Side-chain changes in a minibinder against a bacterial L,D-transpeptidase domain

The edge of a beta sheet poses a double chemical problem. Its backbone offers hydrogen bonds only to a well-aligned partner, while the side chains around it must be matched in shape and polarity to repay the cost of displacing water. The site here was such an edge, on a bacterial L,D-transpeptidase (L,D-TPase) catalytic domain-containing protein.

Target sequence: MEKADGHWKCVSDPIPAKVGRNGFALSGEKREGDGKTPSGIFLLKRTFGYEETVRTKMPYRQVSEVDLWVDDPNSPDYNQWVKQGETSAGSYEKMKREDEQYKYGIVIEYNTDPVIKGHGSAIFFHVWMAWGVPTAGCVAVSEEDMIKILEWLDPNAFPLIIMGIKNESEEGH

Starting binder sequence: MSRRELAREIVKRYLERAKKEDPEEVMVEFLEEASEKFSDEELLEYVAEALREEGVRVFEVLLNANN

Co-folded model of the target and the binder:
């Protein structure tokens, strides 16, 4: 098994991103609807988008009007990807939105297995609404950067995302 | 042992296990232990550093963009 063949270090230049309008929730503190991006370390395993195909090695699913992500904390399907008609949930996100935000998306595996009810749902890595616009808890980048990220990801390298407030007192600035 | 060295040791241990066990299961266990033992700041500094030193692909999300 070839564990570290590659080398794609996380870029030499950071990719600008937008996060939740209320910043980061510390580990264990995020709750549904708080407008915060969860802090911590998470797997990236599943990708989705509007195009029939995308240049990626990751598992990819083209979403349609029937693809839903349940955000109802009282549903047994909370924080799960379901098809329309397969859930009794009282609320959900449509994964095919009216805008371009989910044109390219990656599921951040926050609170997906196991699921803790009410601790937050539907945390994706996706295209931002517009420059400068924060999210409700997702991580968003430009369309160009999402395309590059999707081309770069490799499921055999078990890609991870680490999120949180950059600490620091600037050593060196 | 410093916190940085602890992070390196934990990462190396789990990556060695991944050579012999199901890598996905091992990575899940690693994430659980790392999240238990390290604060969010330490995950960003020490655990991310240790993972990159071993060639793992890690995205680091930038500081909140407020503009």
């Amino acid at each position: 098994m070839e564990k570290a063949d590659g080398h794609w270090k996380c870029v030499s230049d950071p990719i600008p991103a937008k996060v939740g309008r209320n910043g980061f929730a510390l580990s264990g503190e995020k709750r549904e609807g708080d407008g915060k991006t969860p802090s911590g370390i998470f797997l990236l395993k599943r990708t989705f988008g509007y195009e029939e195909t995308v240049r990626t090695k990751m598992p990819y699913r083209q979403v349609s009007e029937v693809d839903l992500w349940v955000d109802d904390p009282n549903s047994p399907d909370y924080n799960q990807w379901v098809k329309q008609g397969e859930t009794s949930a009282g609320s959900y996100e449509k994964m095919k939105r009216e805008d371009e935000q989910y044109k390219y998306g990656i599921v951040i595996e926050y609170n997906t297995d196991p699921v803790i009810k009410g601790h937050g749902s539907a945390i994706f890595f996706h295209v931002w609404m517009a420059w400068g616009v924060p999210t409700a808890g997702c991580v968003a980048v430009s369309e160009e950067d999402m395309i590059k990220i999707l081309e770069w990801l490799d499921p055999n390298a078990f890609p991870l995302i680490i999120m949180g407030i950059k600490n620091e007192s600037e050593e060196g600035h | 042992m410093s916190r940085r060295e602890l992070a390196r040791e934990i990462v190396k241990r789990y990556l060695e296990r991944a050579k012999k066990e199901d890598p996905e299961e091992v990575m899940v266990e690693f994430l659980e232990e790392a999240s238990e033992k390290f604060s969010d700041e330490e995950l960003l500094e020490y655990v991310a550093e240790a993972l990159r030193e071993e060639g793992v692909r890690v995205f680091e999300v930038l500081l909140n963009a407020n503009n």

The 67-residue starting binder paired its strand with target Leu160 and Ile162, and laid helices over a neighbouring surface that included target Ile41 and Phe158. All structures and outcomes here were computed, and none was tested in the laboratory. Each candidate was built from the best design so far and compared with it, and every change refers to a binder residue.

1. The changes p.Asp40Glu + p.Val58Tyr left computed binding about level. In helix 3, the longer Glu40 kept a hydrogen bond to the backbone of target Ser27, traded the bond to its side chain for one to target Ser39, and touched target Leu26. On the strand, Tyr58 added target Leu160 to valine's contact with Ile162. The added contacts brought no net benefit, and the starting design was retained.

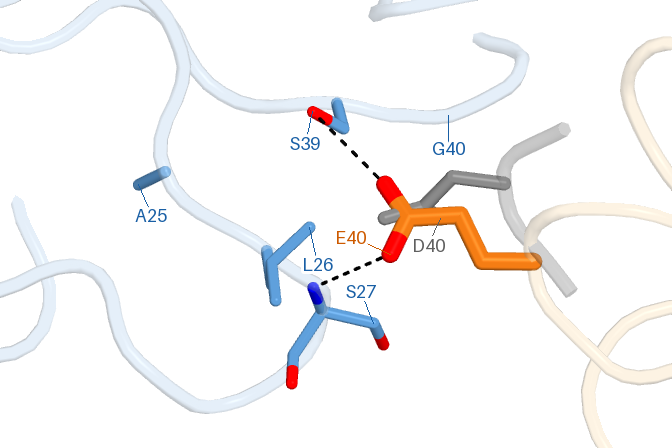
The p.Asp40Glu change near target Leu26, Ser27 and Ser39, with the old side chain gray, the new one orange and target residues blue. Dashes in these pictures mark polar contacts in a single prediction; some don't hold up in repeat predictions, and the text doesn't count them.

2. With p.Leu31Val, computed binding went up sharply. In helix 2, leucine had touched target Ile41, Phe42, Leu43 and Leu160, of which valine reached only Ile41 and Leu43. Binder Phe30 now met target Ile41, while binder Met27 left target Leu160. The shorter side chain may have let the helix settle more comfortably on this hydrophobic patch. This became the best design so far.

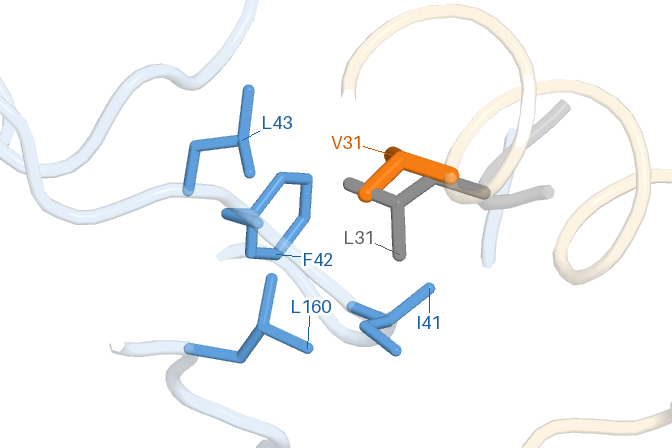
The p.Leu31Val change beside target Ile41, Phe42, Leu43 and Leu160.

3. The candidate with p.Phe59Leu + p.Leu63Arg outperformed the best design so far in silico. Both strand positions kept their backbone hydrogen bonds. Leu59 still touched target Trp152 and Ile161 and gained Phe125, but gave up the ring's contacts with target Trp8, Leu44, Ile149 and Leu153. Arg63 lost leucine's contact with target Phe24. An easier fit at 59 or a more water-friendly residue at 63 could have been responsible. Both changes were carried forward.

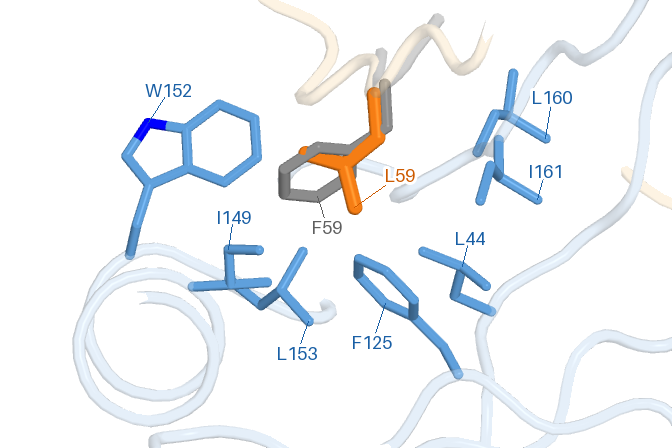
The p.Phe59Leu change among target Leu44, Phe125, Ile149, Trp152 and Ile161.

4. Combining p.Glu24Ser + p.Arg63Phe was predicted to weaken binding. Serine in helix 2 could not replace the salt bridge from Glu24 to target Lys45. Phe63 lay against target Val19, Phe24 and Gly164, but the backbone bonds from this position to target Gly164 and Lys166 disappeared, and the binder shifted on the target. Either polar loss may have outweighed the new hydrophobic contacts, and the pair was dropped.

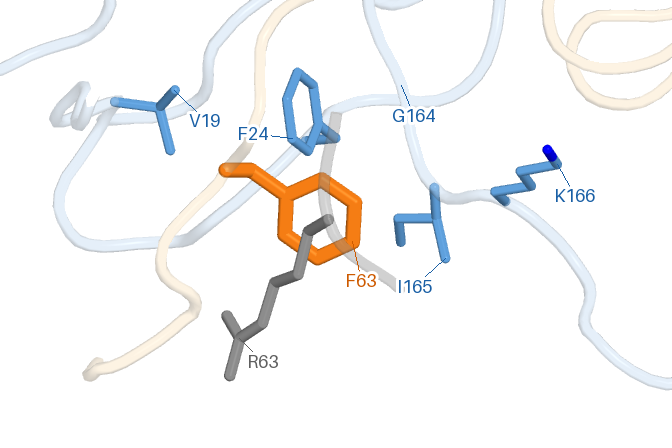
The p.Arg63Phe change with target Val19, Phe24, Gly164 and Lys166.

5. After p.Tyr46Leu + p.Arg57Ser, predicted binding was essentially unchanged. Position 46 in helix 3 had no lasting target contact either way. In the loop before the strand, Ser57 lost arginine's hydrogen bond to the backbone of target Trp152, yet still touched that residue and Pro159 and kept its backbone bonds to target Ala157 and Leu160. The arginine side chain therefore seemed dispensable, though neither change was kept.

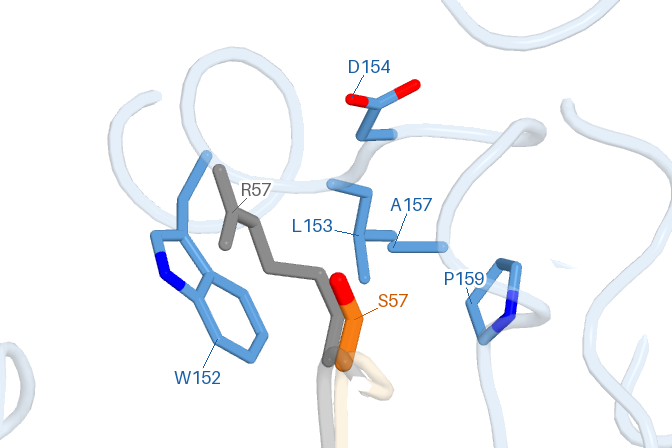
The p.Arg57Ser change near target Trp152, Ala157 and Pro159.

6. On its own, p.Arg57Phe underperformed in silico. The ring kept arginine's packing partners and added target Leu153 and Asp154, but could not hydrogen-bond to target Trp152. Serine had lost that bond without evident cost, so an awkward fit of the rigid ring was the likelier explanation. Arg57 stayed.

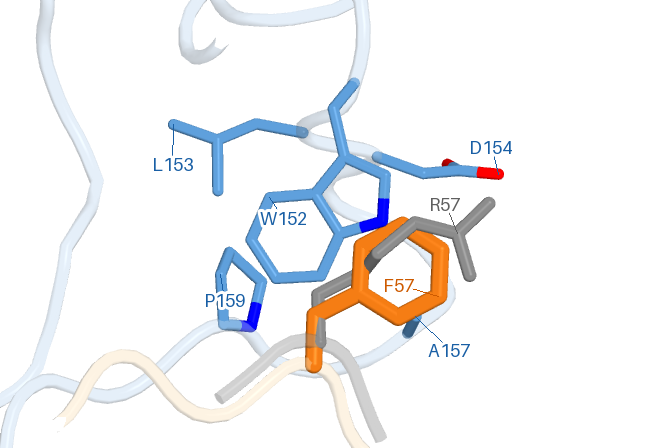
The p.Arg57Phe change beside target Trp152, Leu153, Asp154 and Pro159.

7. With p.Val31Leu + p.Asn66Phe, computed binding went down steeply. Leu31 regained target Phe42 and Leu160, while binder Phe30 came away from target Ile41. In the binder's tail, Asn66 had only grazed target Glu168, and phenylalanine found no stable partner. Since this reversed the isolated change of candidate 2, leucine was probably the main cause. Both changes were discarded.

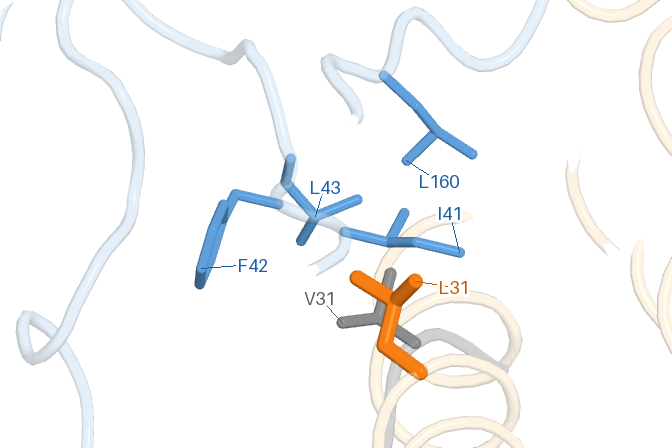
The p.Val31Leu change with target Ile41, Phe42, Leu43 and Leu160.

8. The pair p.Ala18Ile + p.Ala48Phe roughly matched the best design so far in silico. Each larger side chain firmed up a marginal contact, Ile18 in helix 1 with target Phe158 and Phe48 in helix 3 with target Ile162. There appeared to be room for the bulk but no net reward for it, so the alanines remained.

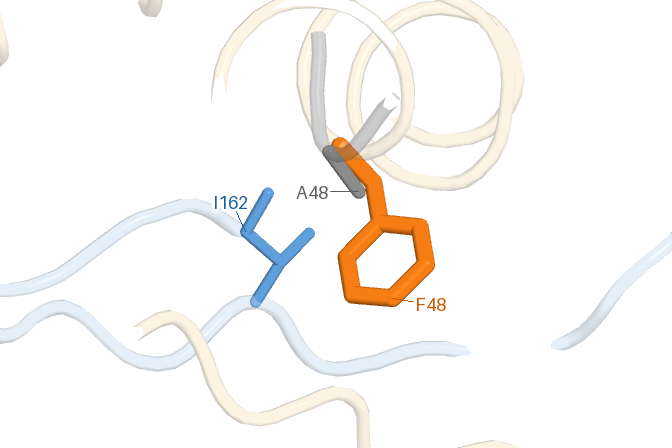
The p.Ala48Phe change next to target Ile162.

9. Together, p.Ala48Val + p.Val61Tyr were predicted to weaken binding greatly. Val48 made fuller contact with target Ile162, as phenylalanine had done without apparent harm, which pointed suspicion at the strand. There, Val61 had nestled against target Val139, Ile161 and Met163. Tyrosine exchanged the first two for target Val19 and Phe24 and lost the backbone bond to target Gly164, suggesting that it was too large for valine's place. The candidate was set aside.

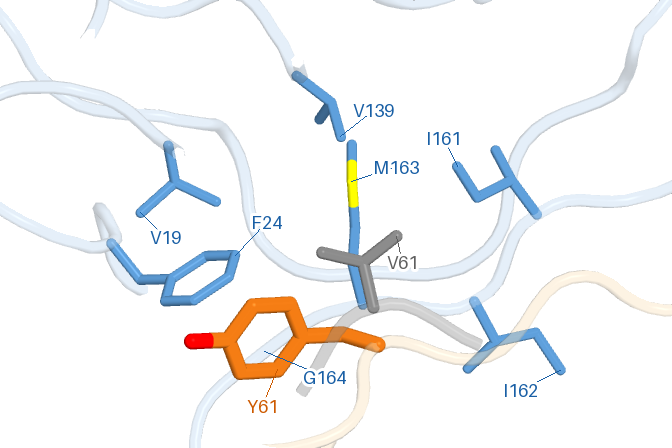
The p.Val61Tyr change among target Val19, Phe24, Val139, Ile161 and Met163.

10. The candidate carrying p.Leu51Ile + p.Arg57Leu underperformed by a wide margin in silico. Ile51 in helix 3 touched target Leu160 just as leucine had. Leu57 gained target Leu153 and Asp154, but lost both the side-chain bond to target Trp152 and the backbone bond to target Ala157. A disturbed entry into the strand may have mattered, as may a beta-branched residue in the helix. The two effects could not be separated, and neither change was kept.

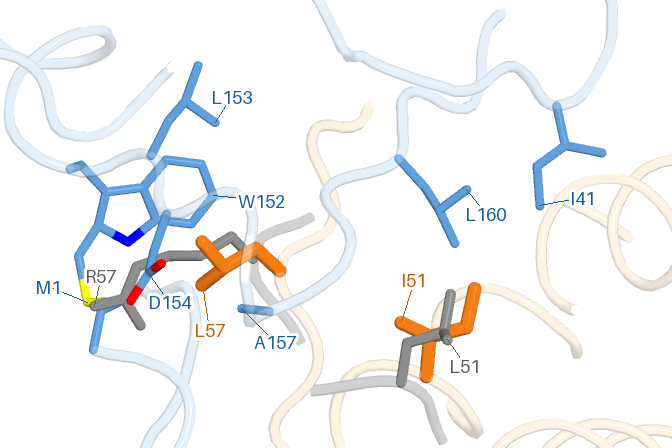
The p.Leu51Ile + p.Arg57Leu changes with target Ile41, Trp152, Ala157 and Leu160.

11. Following p.Arg52Thr + p.Gly55Trp, computed binding went down. Thr52 in helix 3 lost arginine's faint contact with target Val11, and Trp55, like glycine before it, only brushed target Ala157. These contacts did not explain the decline. Glycine can adopt backbone angles that other residues resist, so the loop may have been strained. The pair went no further.

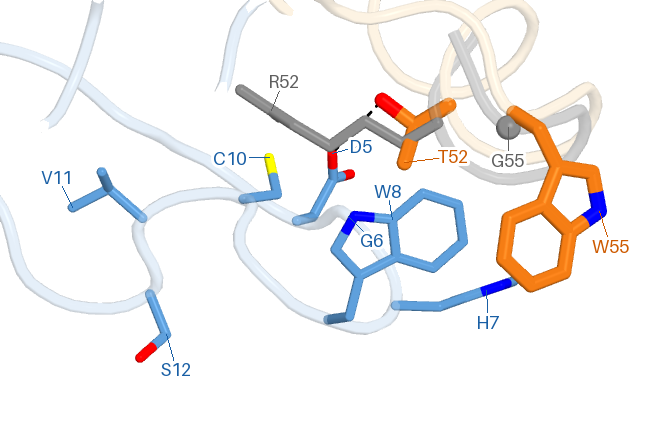
The p.Arg52Thr + p.Gly55Trp changes with target residues including Trp8, Val11 and Ser12.

12. The single change p.Glu41Asn made no appreciable difference to predicted binding. Glu41 in helix 3 had hydrogen-bonded to the side chain of target Asn167, and asparagine bonded to its backbone instead while staying in contact. A negative charge seemed unnecessary here, but the change was not adopted.

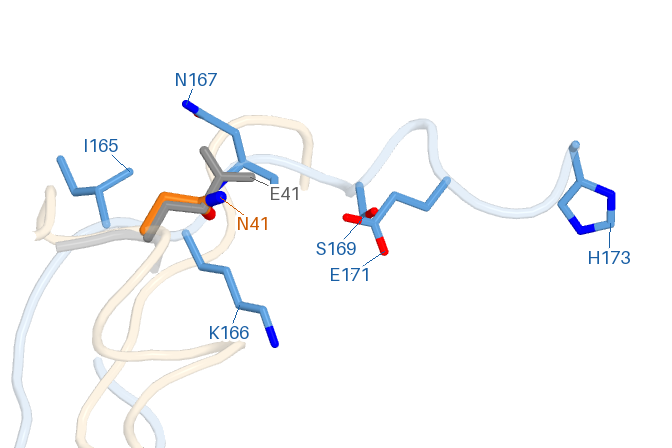
The p.Glu41Asn change near target Lys166, Asn167 and Ser169.

13. Introducing p.Leu43Gln + p.Glu53Leu, both in helix 3, was predicted to weaken binding. Binder Leu43 had rested on target Gly40 and Ile41, whereas the polar glutamine held no consistent contact, and binder Phe30 also lost target Ile41. Position 53 had no regular target partner in either form. Lost hydrophobic packing at binder position 43 was thus the more plausible cause, and both changes were rejected.

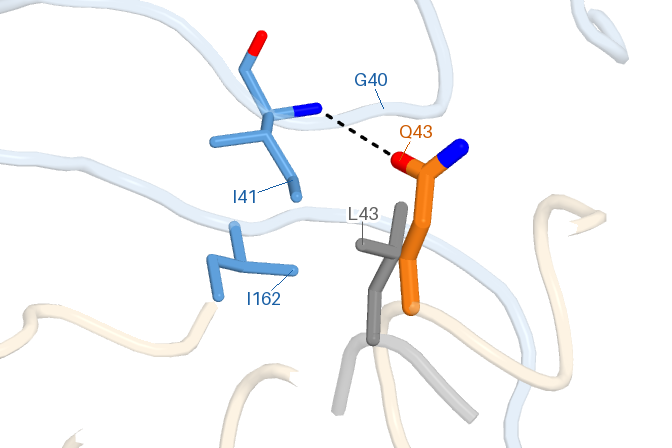
The p.Leu43Gln change beside target Gly40, Ile41 and Ile162.

14. With p.Arg57Ile, computed binding held about steady. Isoleucine lost the hydrogen bond to target Trp152 and gained contact with target Leu153 and Asp154, but unlike leucine it preserved the backbone bonds to both target Ala157 and Leu160. Phenylalanine had made the same contacts and fared worse, so contacts alone could not account for this position's preferences. Arginine was again retained.

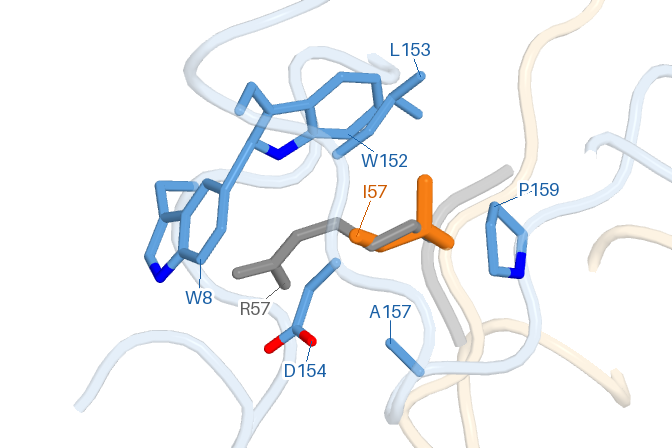
The p.Arg57Ile change near target Trp152, Leu153, Asp154 and Ala157.

15. The combination p.Glu41Ser + p.Leu62Tyr was predicted to strengthen binding. Ser41 bonded to the backbone of target Asn167 in place of its side chain. On the strand, Tyr62 lay against target Lys166, which leucine had scarcely reached. Binder Ala18 also gained target Phe158, and binder Leu59 gained target Ile149. Aromatic rings sit well along lysine's carbon chain, and Asn41 had made a similar bond without benefit, so tyrosine was a plausible contributor, although it was not tested alone. Both changes were carried forward.

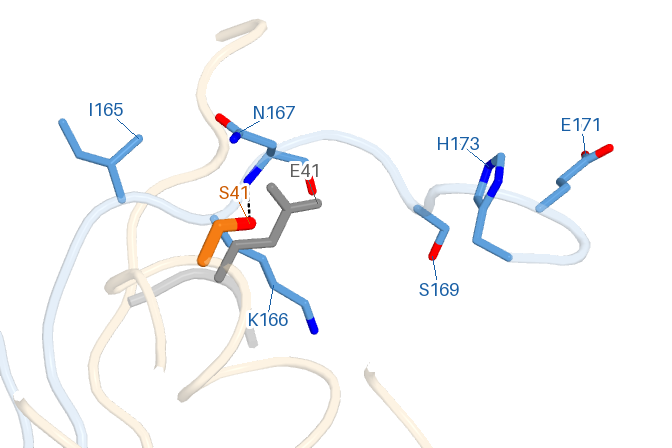
The p.Glu41Ser change with target Lys166, Asn167 and Ser169.

16. The candidate with p.Leu15Val + p.Leu43Ile underperformed the best design so far in silico. In helix 1, the shorter Val15 no longer reached target Phe158. Binder Ile43 kept target Ile41 but traded target Gly40 for Ile162, and binder Ser41 lost its bond to target Asn167. Either the shortened reach or the altered branching could have loosened the fit, so both leucines stayed.

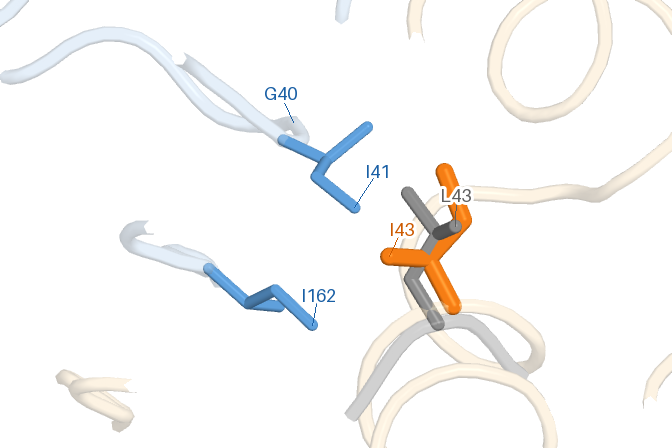
The p.Leu43Ile change beside target Gly40, Ile41 and Ile162.

The best design overall was candidate 15, which carried p.Leu31Val + p.Glu41Ser + p.Phe59Leu + p.Leu62Tyr + p.Leu63Arg. It far outperformed the starting design in silico, and its interface was predicted with confidence.

Final binder sequence: MSRRELAREIVKRYLERAKKEDPEEVMVEFVEEASEKFSDSELLEYVAEALREEGVRVLEVYRNANN

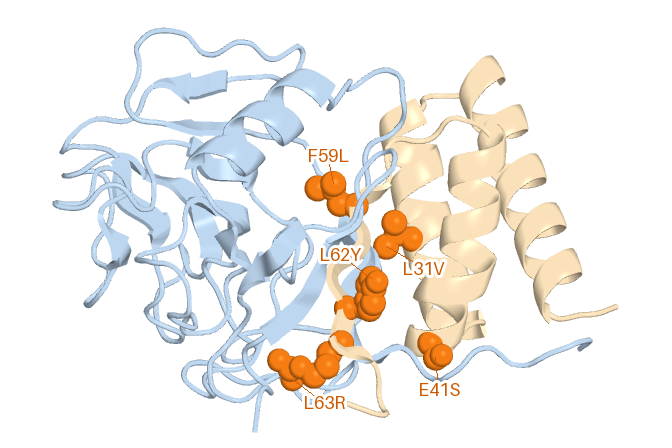
The final complex, with the target pale blue, the binder pale orange and side chains that differ from the start shown as orange spheres.

Against this target, the predictions favored a binder whose residues 57, 59, 61, 63 and 65 paired backbone to backbone with the target stretch from Ala157 to Lys166. Along that binder segment, they favored moderate aliphatic side chains facing the target's hydrophobic residues, with Leu59 near target Phe125 and Trp152 and Val61 near target Val139. Binder Tyr62, against target Lys166, and Arg63 completed the arrangement, though they and Leu59 each arrived with another change. Binder position 57 accepted arginine, serine or isoleucine, but fared worse with phenylalanine.

In the binder's helices, the clearest preference was for compact valine over leucine at 31, facing target Ile41 and Leu43. The favored design also kept leucines at 15, 43 and 51, against target Phe158, Ile41 and Leu160 respectively, along with an acidic residue at 24 for target Lys45, a small polar one at 41 for target Asn167, and glycine in the loop at 55. Support for these came from paired changes and was less direct. The predictions argued against extra bulk at binder positions 31 and 61, a polar residue at 43, and any change that bought side-chain contact at the price of backbone pairing.